# Changing a nanobody against a Spongiactinospora monooxygenase

The target is an antibiotic biosynthesis monooxygenase from Spongiactinospora.

Target sequence: MVTGRIRVLLWYRVPPEAEATLTSGYHAIAEAIAGTPGLLSTELWSYPGDPGAFAVTSEWASREEFERWERSPGHRPATAPLRPYYDPERSVEVIEIASASAGGPAARARTTAG

Starting nanobody, numbered sequentially along the chain: EVQLVESGGRLVRTGGSLRLSCAASGFTSRNYAMGWFRQAPGKEREVVAAIRLSDGRTWHADFVKGRFTISRDNAKNTVYLQMNSLKPEDTAVYYCAADLFMMSLEDKDYWGQGTQVTVSS

Structure prediction before any mutation:
């Protein structure tokens, strides 16, 4: 059972003095790739249990659309801002979403208004 | 310090087959992308094929589809280009190239010295 969607993770290791630079670089990447066919979302992940560890993740509607972008001339310039912080101890991960379920109708914790 | 060494280029006749090898060293992980490029005299260098090392996904240029196949042998840290049904137009210096991140068809971070392939009519 294949949904067709994939998620891609790139891992980074950042010293404390460069965390603002990492965050700015993430936003530059997100802006540069916004609107790419098949791109559904991007996120920057931080790890409270490992303060120097970060991940940039993206979700794609299909592997084919991700691979078309990955092979495009725009891929390398778009990802350049974060390349100095790449964590060589971690692999790039391309994950197929094998199955997915909705969380249900928009049920959310209610906020209490005075 | 990634190092790439190509081998296997030689003279072959039209219709022949040839396998190029690229031995890679200096890897710290399996998250490189690697590719084969070629440059004929007086022409711009062009991408032939590429492979993402982390999951083995491949891409081939349209002008070689059905004839050339990129592959990897993880045990030997080696990438191959199997070239079948060779034509005189395939005559070029073939370069192995690598990038530190995801697969790219642009200019690479690391390049081998190249291996000459000559296809005679």
């Amino acid at each position: 059972m294949v949904t067709g969607r994939i998620r891609v993770l790139l891992w980074y290791r950042v010293p404390p003095e460069a965390e603002a630079t990492l965050t700015s670089g993430y936003h530059a990447i997100a802006e540069a790739i916004a609107g790419t066919p098949g791109l559904l979302s991007t996120e920057l992940w931080s790890y409270p249990g490992d303060p120097g560890a970060f991940a940039v993740t993206s979700e794609w509607a299909s592997r084919e659309e991700f691979e078309r972008w990955e092979r495009s001339p725009g891929h390398r310039p778009a990802t350049a801002p974060l390349r100095p912080y790449y964590d060589p101890e971690r692999s790039v991960e391309v994950i197929e979403i094998a199955s997915a379920s909705a969380g249900g109708p928009a049920a959310r914790a209610r906020t209490t208004a005075g | 310090e990634v190092q790439l060494v190509e081998s296997g280029g030689r003279l072959v006749r039209t219709g022949g087959s040839l396998r190029l090898s690229c031995a890679a060293s200096g890897f710290t992980s399996r998250n490189y992308a690697m590719g084969w490029f070629r440059q004929a005299p007086g022409k711009e260098r062009e991408v032939v094929a590429a492979i993402r090392l982390s999951d083995g996904r491949t891409w081939h240029a349209d002008f070689v589809k059905g004839r050339f196949t990129i592959s990897r042998d993880n045990a030997k840290n080696t990438v191959y280009l199997q070239m079948n049904s060779l034509k005189p137009e395939d005559t070029a210096v073939y370069y192995c190239a690598a990038d530190l991140f995801m697969m790219s068809l642009e200019d690479k971070d690391y390049w081998g010295q190249g291996t000459q392939v000559t296809v005679s009519s």

All structures and binding effects here are computed predictions, and none has been tested by experiment.

## S54M+R57H+M103R

Q: Is predicted binding enhanced by S54M+R57H+M103R?

A: No, it is diminished. The mutant removes an arginine from the binder's CDR2 loop and adds one to CDR3. Neither it nor the starting design can be placed reliably on the target, so contacts offer no explanation. The start remains the current lead.

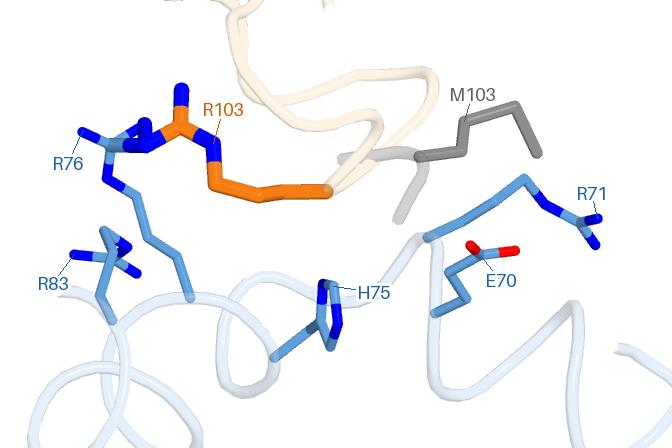
M103R near target E70, R71 and H75, with the old side chain gray, the new one orange and target residues blue. The close-ups each come from a single predicted structure, whose polar contacts are dashed; the text goes by what most predictions agree on, which may be fewer bonds.

## L105G

Q: Is L105G expected to bind more tightly or more loosely than the current lead?

A: More loosely, so it is dropped. Glycine removes a hydrophobic CDR3 side chain and frees the backbone. Either might matter, but the binding geometry is uncertain.

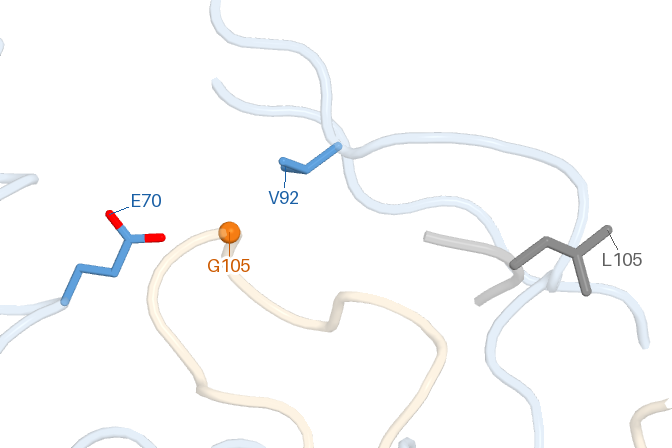
L105G near target E70 and V92, with the old binder overlaid on the new pose.

## S104F

Q: Would S104F be preferred over the current lead?

A: No, the lead is predicted to bind better and stays. A small polar CDR3 residue becomes a bulky aromatic one, with no dependable structure to explain the loss.

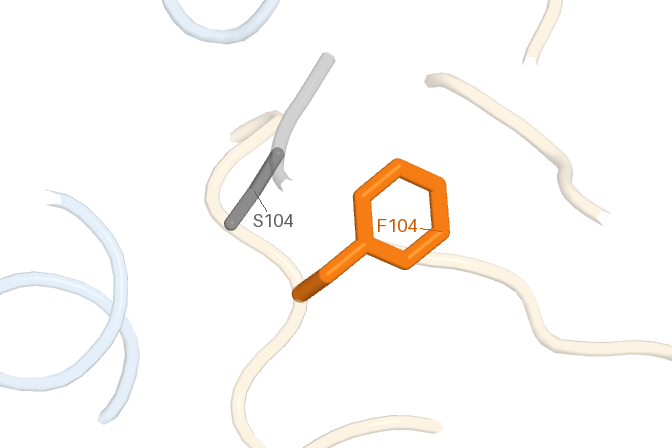
S104F, with the old binder overlaid and no target residue near enough to draw.

## F101A

Q: Is F101A a stronger or weaker binder than the current lead?

A: Weaker, as modelled, so the lead stands. Trimming this CDR3 side chain to a methyl group leaves the nanobody's placement unresolved.

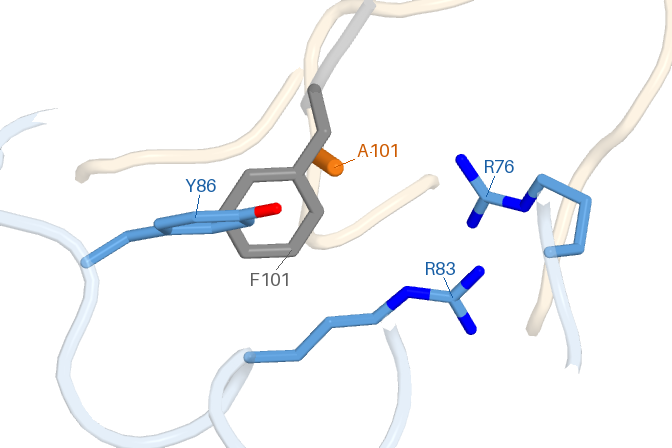
F101A with target R76, R83 and Y86.

## N31F+W59E+E106F

Q: Does N31F+W59E+E106F enhance binding?

A: No, predicted binding falls, and the mutant is discarded. CDR1 and CDR3 each gain a ring, while CDR2 trades one for an acid. No single change can be blamed, and the interface is still undefined.

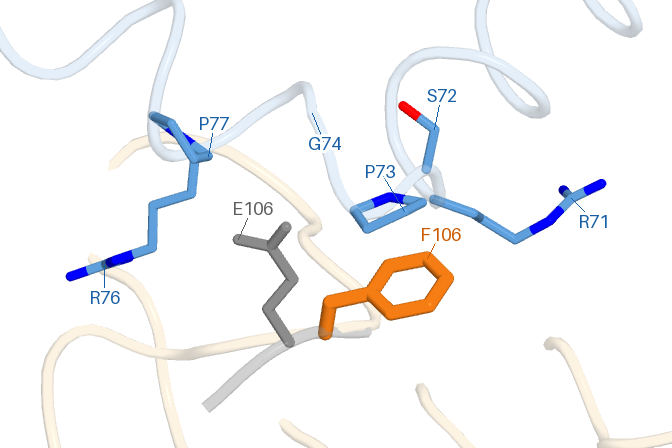
E106F beside target R71, P73 and R76.

## F101V+M102F+E106D

Q: Does F101V+M102F+E106D hold the target more tightly or more loosely?

A: More loosely, by prediction, so the start is retained. These changes redistribute hydrophobic bulk in CDR3 and shorten an acid, again without yielding a trustworthy complex to interpret.

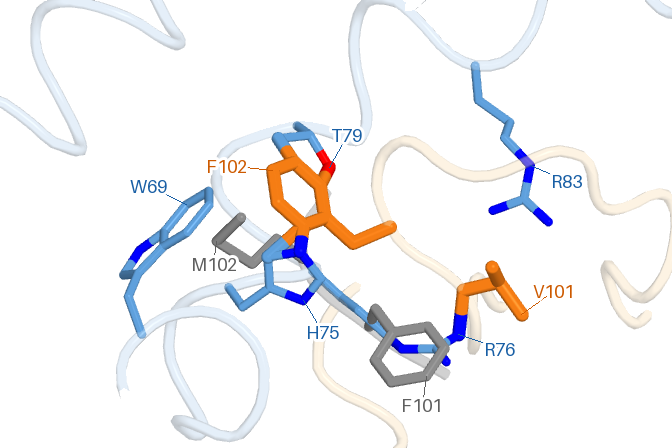
M102F and F101V near target W69, H75 and R83, with the old binder overlaid.

## R57S

Q: Would R57S be preferred for engaging the target?

A: Yes, it is predicted to bind better and becomes the current lead. The nanobody now has a credible placement, with its S57 in CDR2 just grazing target E67 and R71. Shedding a long, charged side chain may help it settle in this background, though such light contacts do not explain the gain.

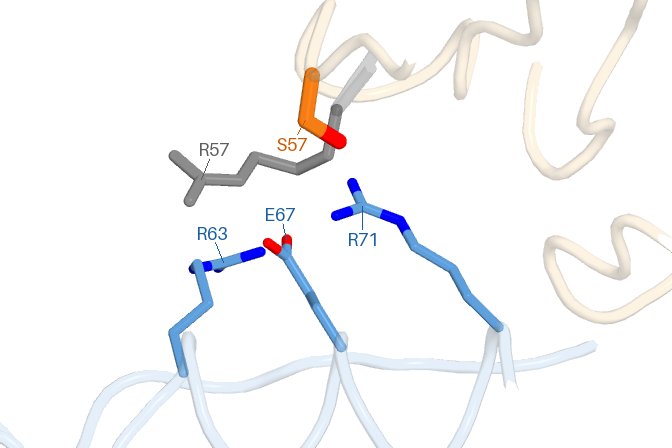
R57S with target R63, E67 and R71.

## N31L

Q: Is N31L stronger or weaker than the current lead?

A: Neither; it is predicted to be about on par and is not adopted. Binder N31 in CDR1 only brushes target S91, and leucine finds no lasting contact. Meanwhile, binder M102 trades target L10 and F66 for R76. In this lead, N31 seems to have little to lose.

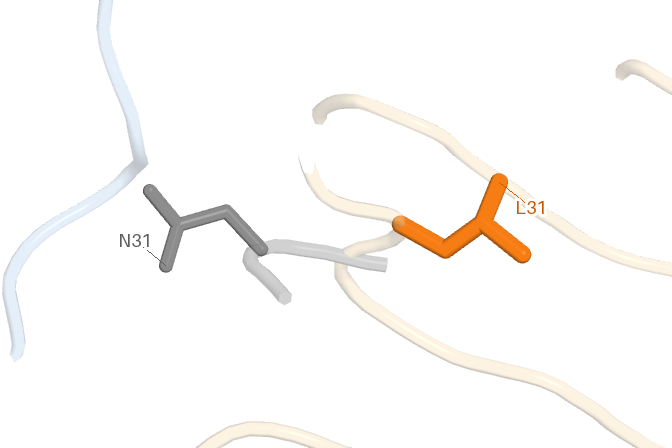
N31L, with the old binder overlaid and no target residue within drawing range.

## F101A, with S57 in place

Q: Is binding enhanced by F101A in this lead?

A: Yes, predicted binding is greatly enhanced, and the mutant becomes the current lead. Binder F101 rests against target Y86 and V92, whereas alanine keeps only Y86. Elsewhere, binder R52 now meets target V92, and binder T28 hydrogen-bonds to the backbone of target P88.

The smaller side chain may let the other loops approach. The same change hurts the starting design, so its benefit appears to depend on R57S.

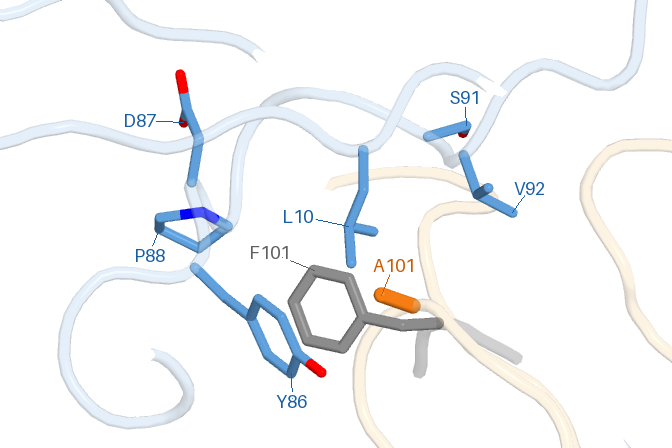
F101A with target Y86, P88 and V92.

## L100I+A101F+K108Y

Q: Does L100I+A101F+K108Y bind more tightly or more loosely than the current lead?

A: More loosely in the prediction, so it is set aside. Binder I100 keeps target Y86 but loses P88. The restored F101 reaches target L10 and R83 as well as Y86, while binder position 108 still only skims target R76.

Binder S29 and Y32 gain contacts, but N31, R52 and M102 lose their packing against target S91, V92 and L10, respectively. The ring may displace its neighbours, although its effect is not isolated.

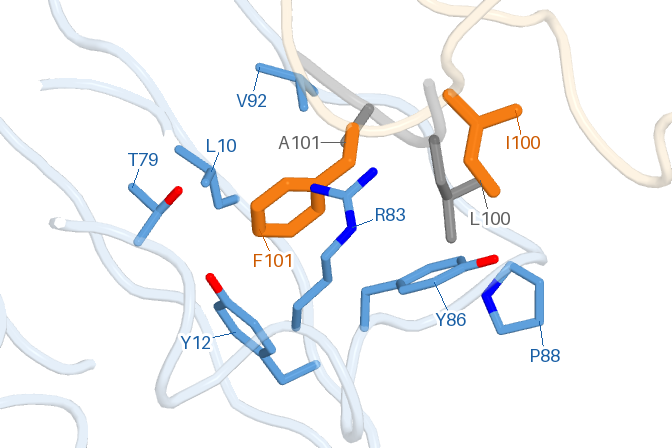
A101F and L100I with target L10, R83, Y86 and P88.

## M102F

Q: Would M102F be preferred over the current lead?

A: No, the lead is predicted to bind far better and stays. Binder M102 nestles among target L10, F66, W69, E70 and H75. Phenylalanine loses F66 and W69 and picks up Y86. The nanobody shifts, losing its A101 packing with target Y86 and its M103 packing with target R71. In this background, a rigid ring may fit less readily than flexible methionine.

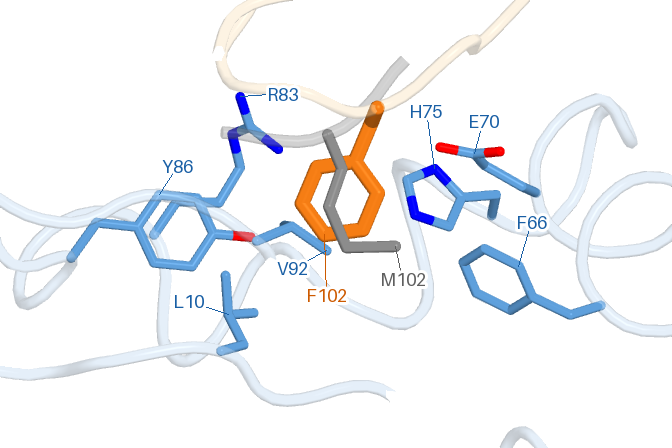
M102F with target L10, F66, H75 and Y86.

## M102F+K108Y+D109E

Q: Is M102F+K108Y+D109E a stronger or weaker binder?

A: Stronger, as computed, and all three changes enter the current lead. Binder F102 keeps methionine's contacts with target L10, F66, E70 and H75 and trades W69 for V92, a largely hydrophobic setting suited to a ring. Binder R52 gains target V94 and binder A101 gains target V92, though M103 again loses target R71.

Binder Y108, like the lysine, hardly reaches target R76. Binder D109's salt bridge to R76 gives way to glancing contacts between E109 and target R76 and R83. Since M102F alone does badly, one or both companion changes apparently accommodate the ring, but their faint contacts do not show how.

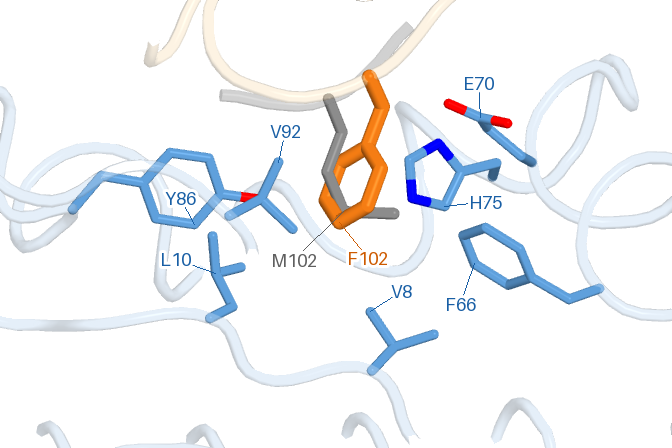
M102F with target L10, F66, E70, H75 and V92.

## N31S

Q: Is binding enhanced by N31S?

A: No, predicted binding is sharply diminished, so asparagine stays. In this lead, binder N31 hydrogen-bonds to the backbone of target D87, R90 and V92 and lies against R90 and S91. Serine only grazes that loop, probably because its short hydroxyl side chain cannot bridge the same groups as an amide. Binder F102 also loses target V92, and a new salt bridge from binder E109 to target R83 does not compensate.

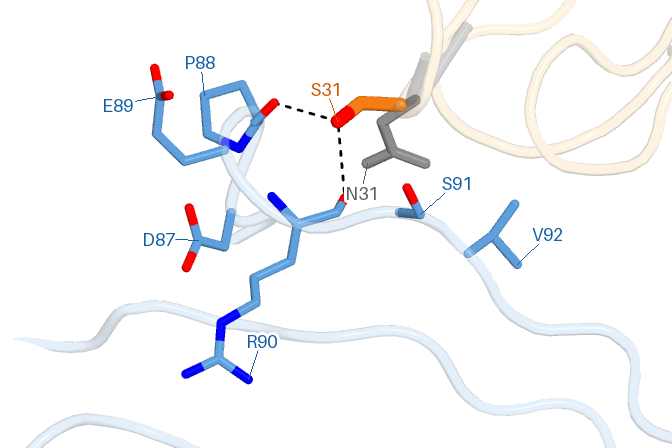
N31S with target D87, R90, S91 and V92.

## N31D

Q: Would N31D bind more tightly or more loosely than the current lead?

A: Far more loosely, by prediction, and it is rejected. Aspartate still touches target S91 but loses the backbone hydrogen bonds. Binder A101 also loses target V92, while the backbone of binder D107 gains a hydrogen bond to target R76.

Aspartate matches asparagine in size but lacks its donor group, suggesting that hydrogen-bond donation matters. The neutral N31L result comes from an earlier lead without these bonds.

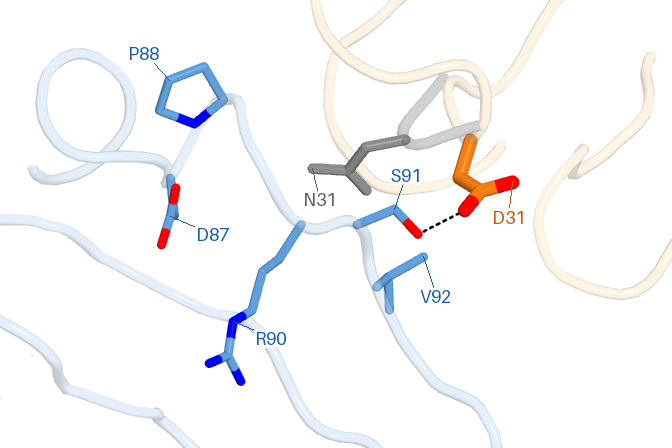
N31D with target D87, R90, S91 and V92.

## R52N

Q: Would R52N be preferred for engaging the target?

A: No, the current lead is expected to bind far better and is kept. Binder R52 forms salt bridges with target E67 and E70 and leans on V94, despite the like charge of target R63 nearby. With short, neutral asparagine, the nanobody has no reliable placement, suggesting that arginine's reach and charge anchor it.

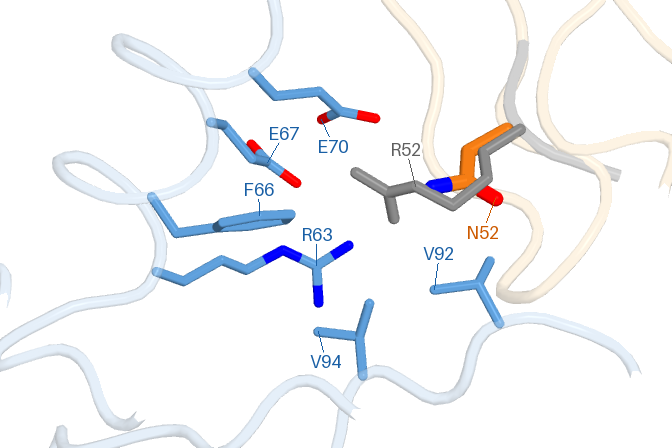
R52N overlaid on the earlier pose, with target R63, E67, E70 and V94.

## D99W

Q: Is D99W stronger or weaker than the current lead?

A: Much weaker, as modelled, so aspartate stays. Binder D99 forms salt bridges with target R76 and R83. Tryptophan removes the charge and adds bulk, and either could explain why the binding geometry becomes uncertain.

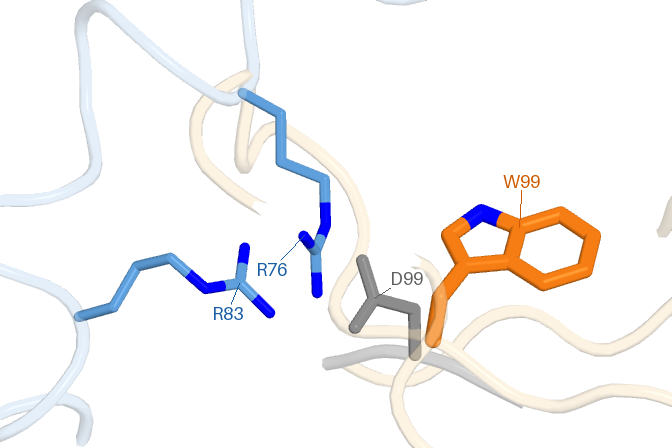
D99W overlaid on the earlier pose, with target R76 and R83.

## R52G+L100I+L105Y

Q: Does R52G+L100I+L105Y enhance binding?

A: No, predicted binding drops steeply, and the lead stands. Binder L100 and L105 normally lie against target Y86 and R71, respectively, but this mutant cannot be placed with confidence. Losing the binder's R52 salt bridges is a plausible cause given R52N, though the other changes may contribute.

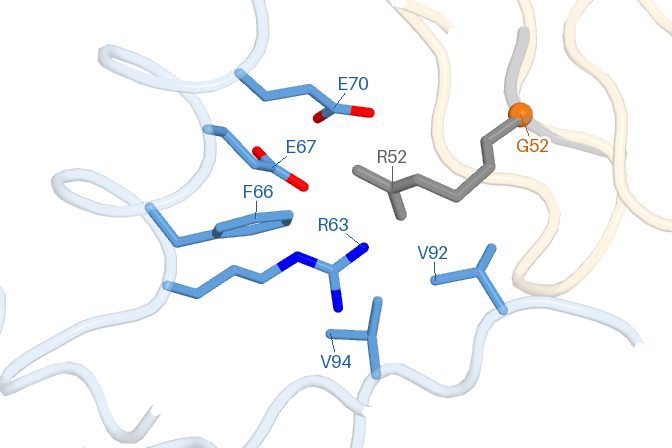
R52G overlaid on the earlier pose, with target E67, E70 and V94.

## S57R

Q: Does S57R bind more tightly or more loosely than the current lead?

A: Neither; it is predicted to bind about as well, and serine stays. Binder S57 hydrogen-bonds to target R63. Arginine instead puts a like charge near R63 but forms a salt bridge with target E67. Binder R52 loses target V94, while binder D107 gains a backbone hydrogen bond to target R76. These effects may cancel, and serine's earlier advantage evidently depends on the surrounding sequence.

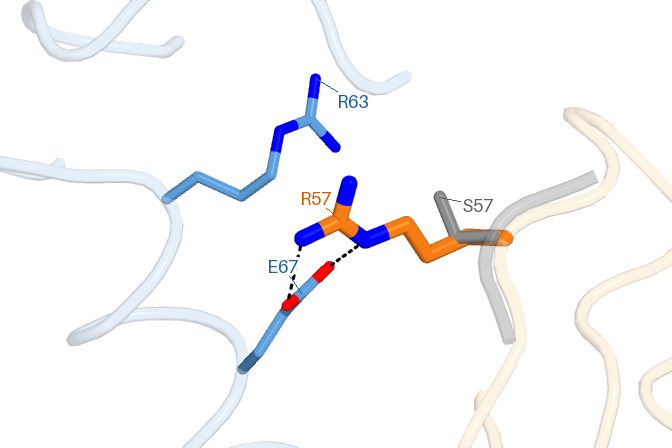
S57R with target R63 and E67.

## L100F

Q: Would L100F be preferred over the current lead?

A: No; neither is predicted to bind better, so leucine stays. Phenylalanine keeps the contact with target Y86 and adds L10, but the extra packing brings no evident benefit.

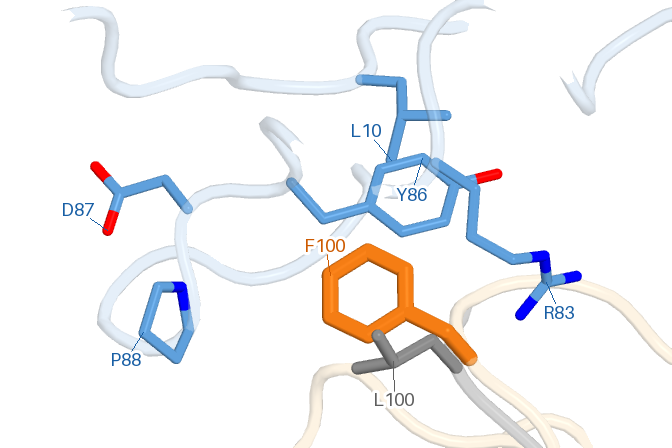
L100F with target L10 and Y86.

## What this target wants from a binder

The best design is R57S+F101A+M102F+K108Y+D109E. It is predicted to bind far better than the start, with moderate confidence in its interface.

Final sequence: EVQLVESGGRLVRTGGSLRLSCAASGFTSRNYAMGWFRQAPGKEREVVAAIRLSDGSTWHADFVKGRFTISRDNAKNTVYLQMNSLKPEDTAVYYCAADLAFMSLEDYEYWGQGTQVTVSS

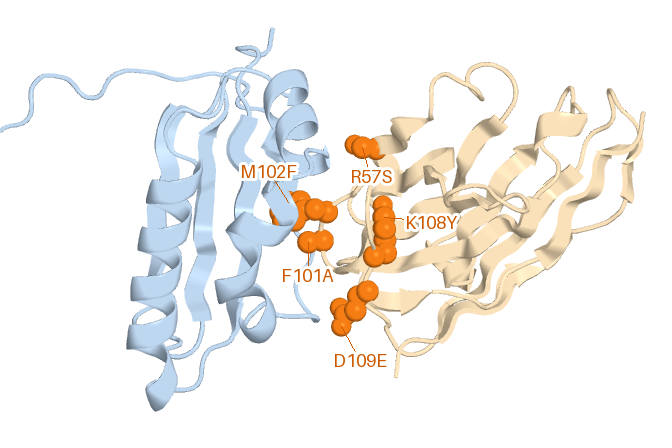
The final complex, with the target pale blue, the binder pale orange and side chains that differ from the start as orange spheres.

The predictions favor a hydrophobic centre held by polar anchors. Binder F102 fills the patch around target L10, F66, H75 and V92, but improves on methionine only in the mutant that also carries K108Y+D109E. Beside it, a small alanine is favored at binder position 101 once R57S has been made, while position 100 accepts leucine or phenylalanine against target Y86.

The binder's favored anchors are an amide at 31 for the backbone of target D87, R90 and V92, a long positive side chain at 52 for target E67 and E70, and an acid at 99 for target R76 and R83. Binder D55 also pairs with target R63, though no mutant tests it, and binder position 57 ultimately tolerates serine or arginine.

The predictions argue against shortening or charging the binder's engaged N31, removing the charge at R52, placing a bulky neutral residue at D99, or introducing F102 alone. They also favor rechecking a change whenever the lead moves on, since the same substitution can hurt one background and help another.